# A nanobody against a SarA/SarZ/Rot-like regulator

The target is the transcriptional regulator SarA/SarZ/Rot-like helix-turn-helix domain-containing protein of Mammaliicoccus sciuri.

Target sequence: MKVEEFIEYELHRKIFLTPIKDNYQLTRDELLLLGIFQKFDYINEVYLTDFIYLANKYQLHYTKPLKSLASKNFFKKKRLIEDERTVILYDINYRKINDIFNHINSEIFN

Starting nanobody, numbered sequentially along the chain: QVQLVESGGGLVQAGGSLRLSCAASGSTISNDVVGWYRQAPGKQRELVAAIFPNGNAGYADSVKGRFTLSRDNAKNTVYLQMNSLKPEDTAVYYCNVLFRNDYWGQGTQVTVSS

A model of the two together, with the target as the first chain:
């Protein structure tokens, strides 16, 4: 990718983000976190600290978007009985995530 | 750019064990999330287990309790210990780094006979 192509994308990215927000009620930050979840591809449980490690590696905002995604039933959280400081993300709704991404690819990016 | 080579596959009877290796060259993978994937004939490749740099691992329900991931950063290698193998585990197994999505290796065949 040339720098001019990157600049054109950055100047016009709202063309993609606006219909995503309108049709799915997802912000840019939420969409990016769903992209991380999609890479786990039916892994049943993920430690919250491991998810945050990935979010931090890519400099993503995660606190409010994770709370929002949980309220939208993309996943649940639980604490381990033996260590209440350990939080597990579980019941990750991979089918919902994949269906949304397929619709975005076919309806907005295509 | 990282090159990954899978090994350790073979033919084993149901209930048996195999240990797969994922050896990396060209780049260090110690800071990467490494996944083991499998692909049965006519099916899509699926992630079965992933290991984080700190050694935490996640597993698909179909393998949880039977498969164990580990890593040896000094050898730039990730291992998949497969126990209590079932015929349903028959597939070509691949490793890859999540979020870099580099080239896929040839994989290593695992065949579990009943």

All structures and binding outcomes here are computed predictions, not measurements.

## p.Asn31Asp

Asn31, in the binder's CDR1, makes backbone hydrogen bonds with target Tyr53 and Lys57. Aspartate is predicted to be neutral, so the starting design remains the template, the best design so far. The bonds persist, probably because they depend little on this side chain.

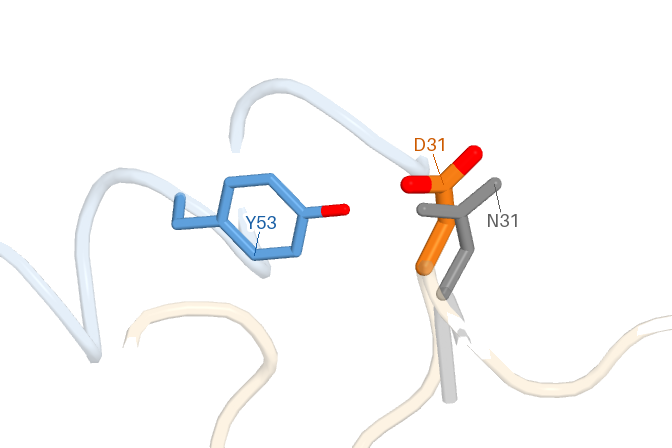
p.Asn31Asp beside target Tyr53, with the old side chain gray, the new one orange and the target blue. Here and below, any dashes link polar atoms that lie close in one sampled model; the text goes by what most predictions agree on, which may be fewer bonds.

## p.Val33Ile, p.Asn56Gly, p.Gly58Ala and p.Tyr59Glu

CDR1 Val33 rests on target Leu54. In CDR2, Asn56 lies against target Tyr47 and hydrogen-bonds to Asp50, while the binder's Gly58 and Tyr59 graze the target loop around Ile43. The combined mutant scores far below the template and is discarded. It cannot be placed reliably on the target, and no single mutation can be blamed.

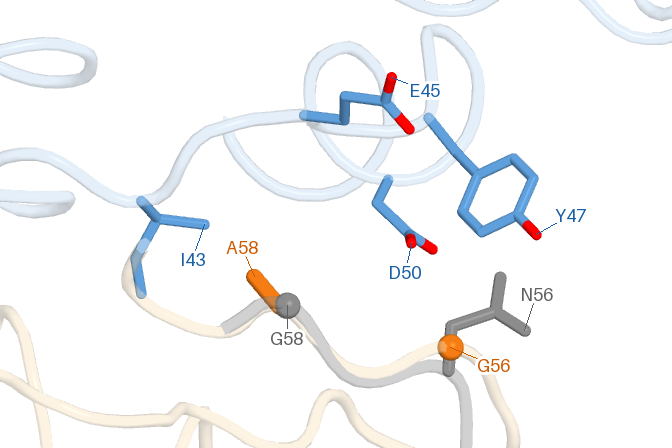
p.Asn56Gly and p.Gly58Ala overlaid on the template's pose, with target Ile43, Glu45, Tyr47 and Asp50.

## p.Phe52Ala and p.Phe99Val

CDR2 Phe52 contacts target Phe40, Asp50 and Leu54; CDR3 Phe99 contacts target Ile36, Lys39, Leu54 and Tyr58. Shrinking both is predicted to be strongly deleterious. No dependable binding mode emerges, plausibly because too much nonpolar surface is removed, though each ring's share is unknown.

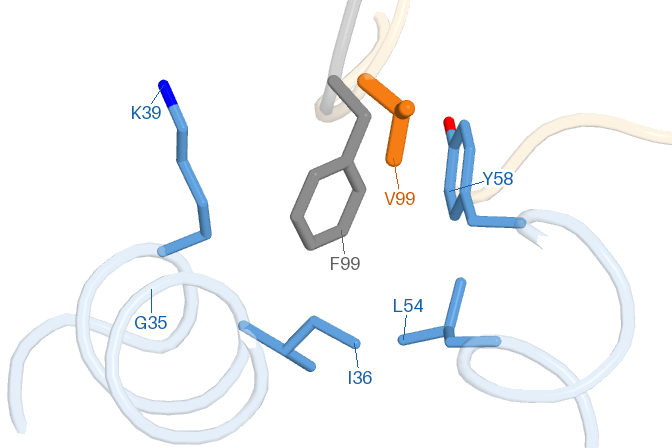
p.Phe99Val overlaid on the template's pose, among target Ile36, Lys39, Leu54 and Tyr58.

## p.Asp32Glu

CDR1 Asp32 forms a salt bridge with target Lys57. The glutamate mutant scores level with the template and is not retained. The longer acid keeps the bridge, and binder Phe52 gains contact with target Tyr53. The flexible lysine can presumably reach either carboxylate.

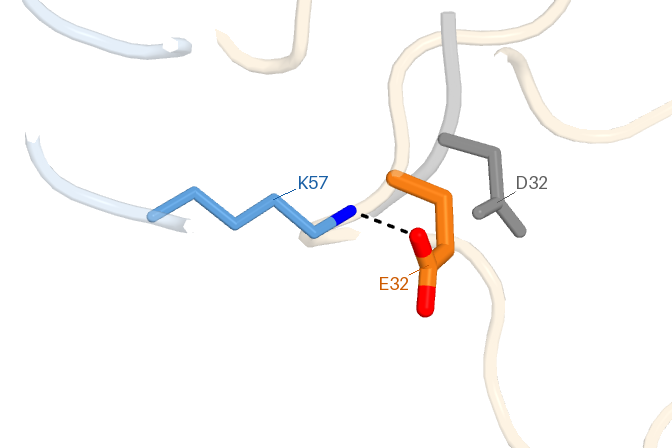
p.Asp32Glu with target Lys57.

## p.Gly58Phe

Binder Gly58 only brushes target Ile43 and Glu45. With phenylalanine here, the nanobody is predicted to bind much more weakly. Its placement becomes uncertain, suggesting that a large, rigid ring does not fit beside this loop.

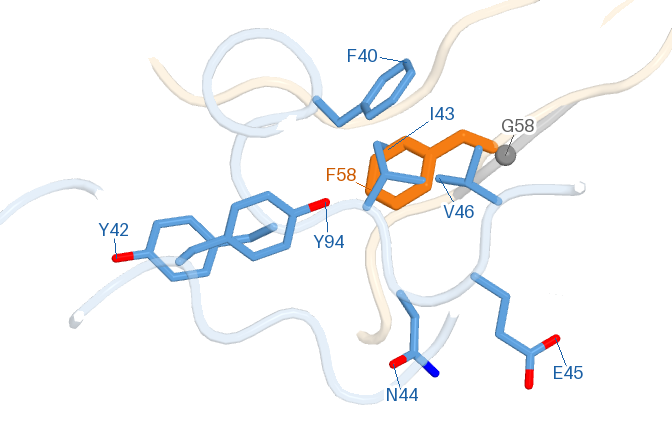
p.Gly58Phe superimposed on the template's pose, near target Phe40, Tyr42 through Val46, and Tyr94.

## p.Asp32Gln and p.Gly58Leu

This mutant removes the charge that binder Asp32 offers target Lys57 and puts leucine at the lightly engaged Gly58. The pair is predicted to be neutral, and the template stands.

Gln32 hydrogen-bonds to the lysine, and Leu58 reaches target Phe40, Ile43, Val46 and Tyr47. Packing grows elsewhere too, but binder Asn54 loses its hydrogen bond to target Asp50. The added packing may offset weaker polar interactions.

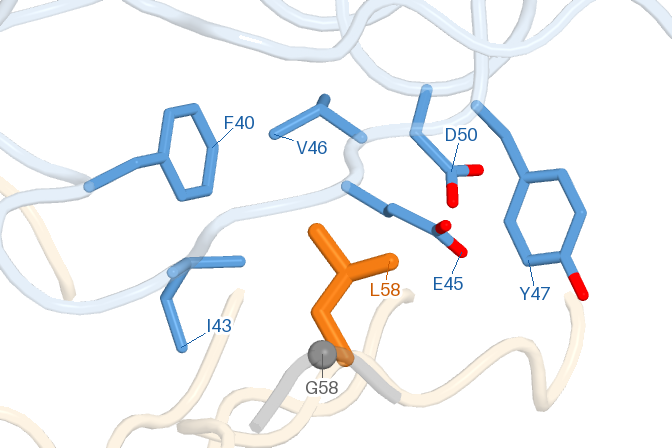
p.Gly58Leu among target Phe40, Ile43, Val46 and Tyr47.

## p.Phe52Trp

Tryptophan enlarges the binder ring that meets target Phe40, Asp50 and Leu54. The mutant scores below the template. The modelled complex is too uncertain to assign contacts, but the indole may be too broad for this site.

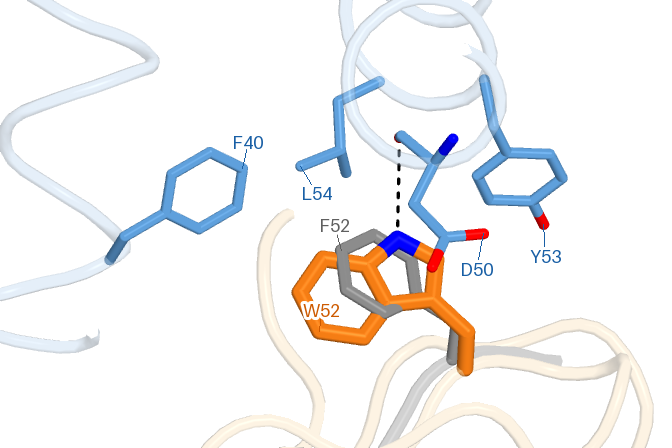
p.Phe52Trp with target Phe40, Asp50, Tyr53 and Leu54.

## p.Ile29Phe, p.Asn31Asp, p.Asp32Glu and p.Asn101Gly

Binder Asn31 and Asp32 face the target helix bearing Tyr53 and Lys57, whereas CDR1 Ile29 and CDR3 Asn101 make no persistent target contact. Together the mutations are predicted to be beneficial, and this mutant becomes the template.

The contacts are unchanged and do not explain the gain. Since the mutations at 31 and 32 are each neutral alone, Phe29 or Gly101 may influence loop shape, or the combination may matter.

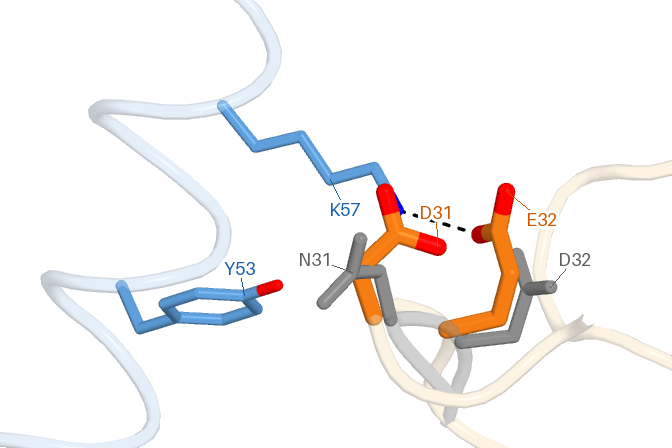
p.Asn31Asp and p.Asp32Glu beside target Tyr53 and Lys57.

## p.Phe99Trp

Binder Phe99 sits among target Ile36, Lys39, Leu54 and Tyr58. The tryptophan mutant is predicted to bind more weakly and is set aside. Its ring picks up target Gly35 but leaves Leu54, so it probably matches this hydrophobic surface less closely.

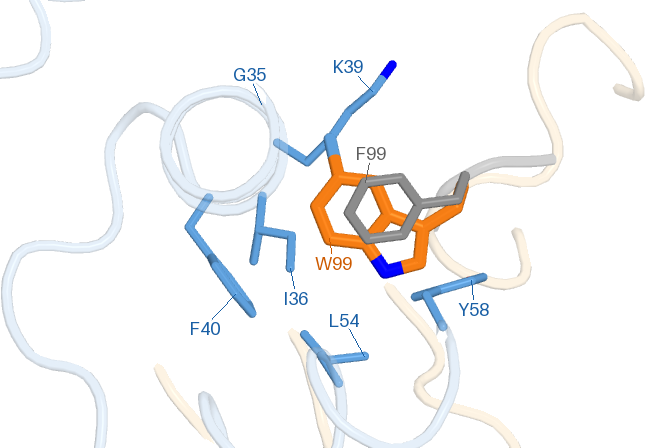
p.Phe99Trp among target Gly35, Ile36, Lys39, Leu54 and Tyr58.

## p.Gly58Ser

Binder Gly58 now skims only target Ile43. Serine scores about the same, leaving the template unchanged. It packs against Ile43, and binder Val33 reaches target Tyr53, but binder Asn54 loses its bond to target Asp50 and binder Leu98 its packing against target Lys39. These shifts may cancel.

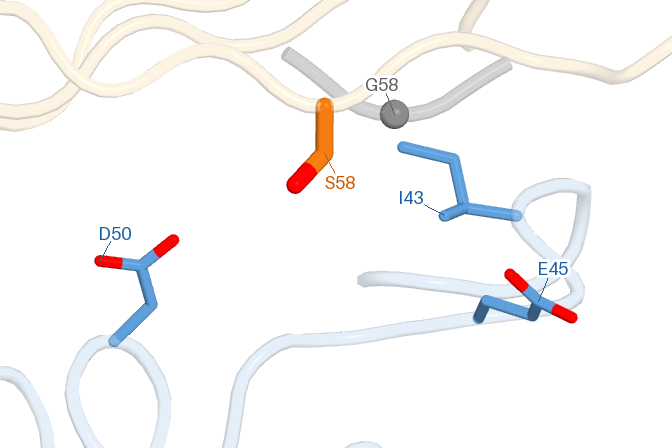
p.Gly58Ser with target Ile43, Glu45 and Asp50.

## p.Gly58Ala

Alanine adds a methyl group to the same binder glycine beside target Ile43. The mutant scores above the template and replaces it.

Ala58 touches target Ile43 and Glu45 only lightly. In the binder's framework, Asp61 gains packing against target Asn44 and Lys64 a salt bridge with target Glu45, although binder Asn54 loses its bond to target Asp50. The methyl may steady the backbone without the demands of a hydroxyl or a bulkier group. The earlier combination containing this mutation concealed its value.

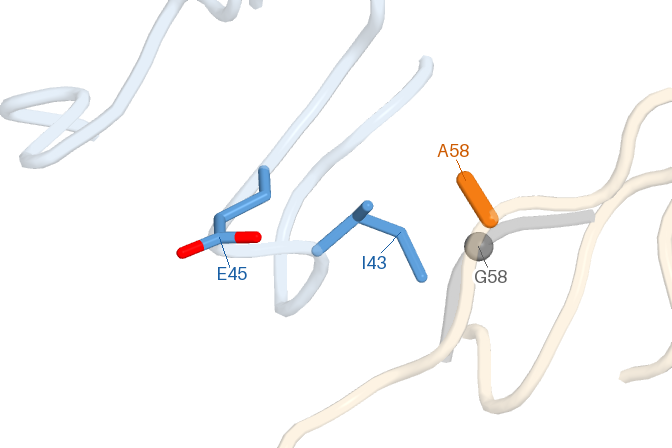
p.Gly58Ala beside target Ile43 and Glu45.

## p.Asn54Ser and p.Arg100Gly

CDR2 Asn54 now scarcely reaches target Asp50, and CDR3 Arg100 has no lasting partner on the target. The double mutant is predicted to bind more tightly and is carried forward.

Ser54 restores the hydrogen bond to Asp50, while binder Phe52 and Asp61 lose packing against target Leu54 and Asn44, respectively. The short hydroxyl side chain may suit the carboxylate better, but its effect cannot be separated from removal of the arginine.

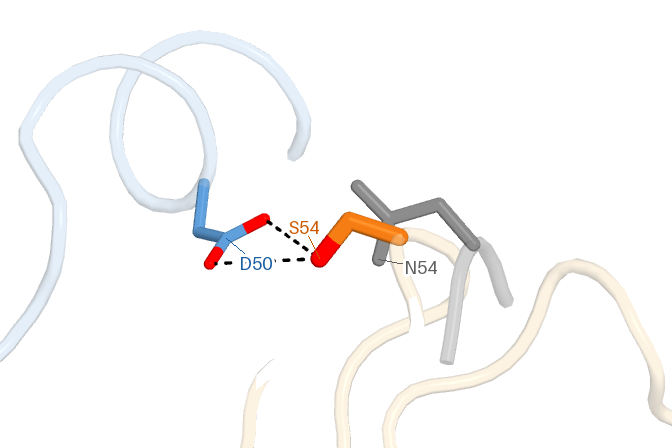
p.Asn54Ser with target Asp50.

## p.Pro53Val and p.Asn56Leu

CDR2 Pro53 leans on target Tyr53, and binder Asn56 touches target Tyr47 while hydrogen-bonding to Asp50. Replacing both is predicted to be highly deleterious.

The new side chains still meet their tyrosines, but leucine cannot bond to Asp50, and binder Asp31 loses its backbone bond with target Tyr53. Lost hydrogen bonds and the loss of proline's rigidity may both contribute.

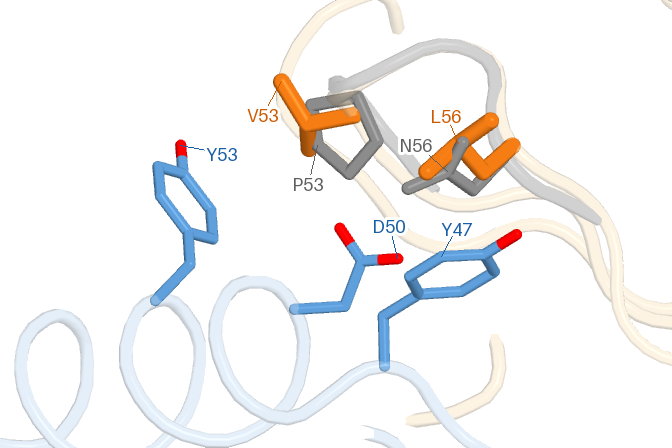
p.Pro53Val and p.Asn56Leu with target Tyr47, Asp50 and Tyr53.

## p.Asn56Gly

Here the only change removes the binder side chain that spans target Tyr47 and Asp50. The mutant falls far below the template in score. Gly56 holds no stable contact, and binder Ser54 also loses its bond to Asp50. Packing regained by binder Phe52 and Asp61 does not compensate, suggesting that Asn56 anchors this part of CDR2.

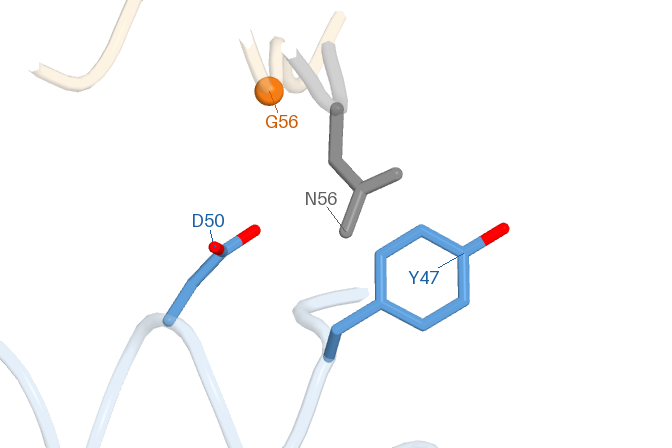
p.Asn56Gly with target Tyr47 and Asp50.

## p.Ala50Met

CDR2 Ala50 makes only glancing contact with target Ile43. Methionine is predicted to be beneficial and enters the template.

Met50 lies against target Phe40 and Ile43, probably filling nonpolar space that alanine leaves empty. Binder Phe52 also gains target Val46 and Leu54, and binder Asp31 forms a salt bridge with target Lys57.

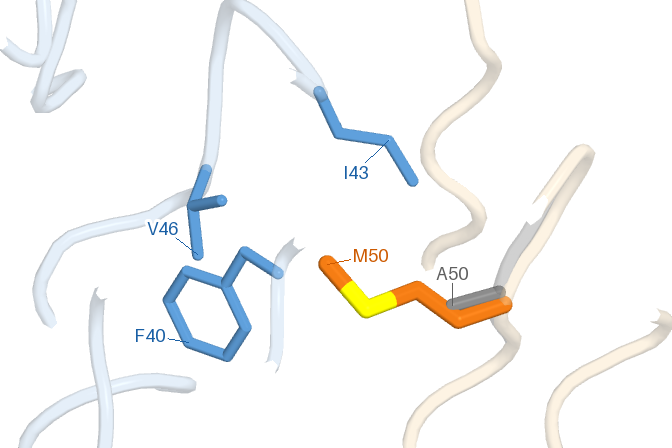
p.Ala50Met among target Phe40, Ile43 and Val46.

## p.Phe99Asp

An acid replaces binder Phe99, which now rests against target Ile36, Lys39 and Tyr58. The mutant is predicted to bind more weakly and is not kept.

Asp99 forms salt bridges with target Lys39 and Lys57 and hydrogen-bonds to Tyr58, but abandons Ile36. Binder Asp31 loses its bonds with target Lys57, and binder Val33 leaves target Leu54. The new ion pairs probably cannot repay the lost hydrophobic packing and the cost of desolvating a carboxylate.

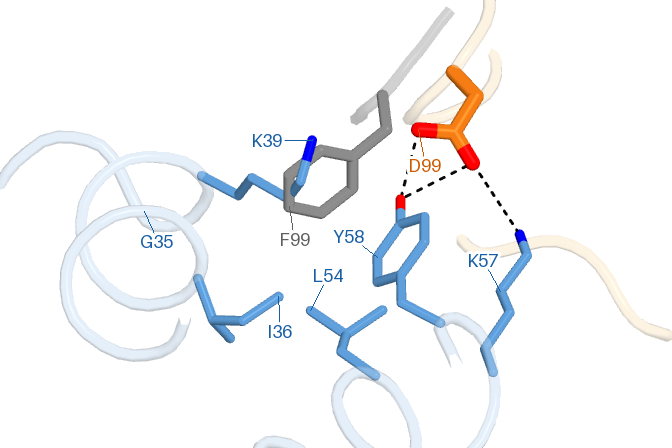
p.Phe99Asp among target Ile36, Lys39, Leu54, Lys57 and Tyr58.

## The final design and the target's preferences

The best design is the p.Ala50Met template, which also carries p.Ile29Phe, p.Asn31Asp, p.Asp32Glu, p.Asn54Ser, p.Gly58Ala, p.Arg100Gly and p.Asn101Gly. It scores far above the starting nanobody, and its interface is modelled with confidence.

Final sequence: QVQLVESGGGLVQAGGSLRLSCAASGSTFSDEVVGWYRQAPGKQRELVAMIFPSGNAAYADSVKGRFTLSRDNAKNTVYLQMNSLKPEDTAVYYCNVLFGGDYWGQGTQVTVSS

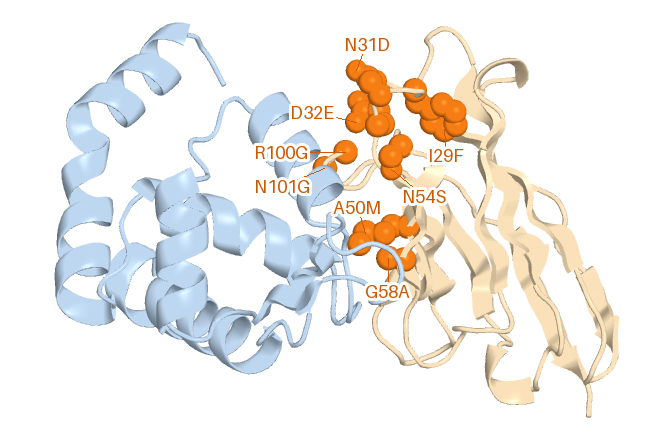
The final complex, with the target pale blue, the binder pale orange and side chains that differ from the start as orange spheres.

The predictions favor a hydrophobic center on the binder: Phe52 and Phe99 against the target's helices, with flexible Met50 and framework Leu47 over target Phe40 and Ile43. Beside it, they favor hydrogen-bond donors for target Asp50, most clearly binder Asn56, accompanied by Ser54. Binder Asp31 and Glu32 complement target Lys57, though neither charge is shown to be essential. At binder position 58, alanine fares best of the residues tried.

They disfavor phenylalanine at binder position 58, tryptophan at 52 or 99, aspartate at 99, shrinking both central rings, and removing the Asn56 side chain. Added contacts, even salt bridges, do not ensure tighter predicted binding when existing ones are lost in exchange.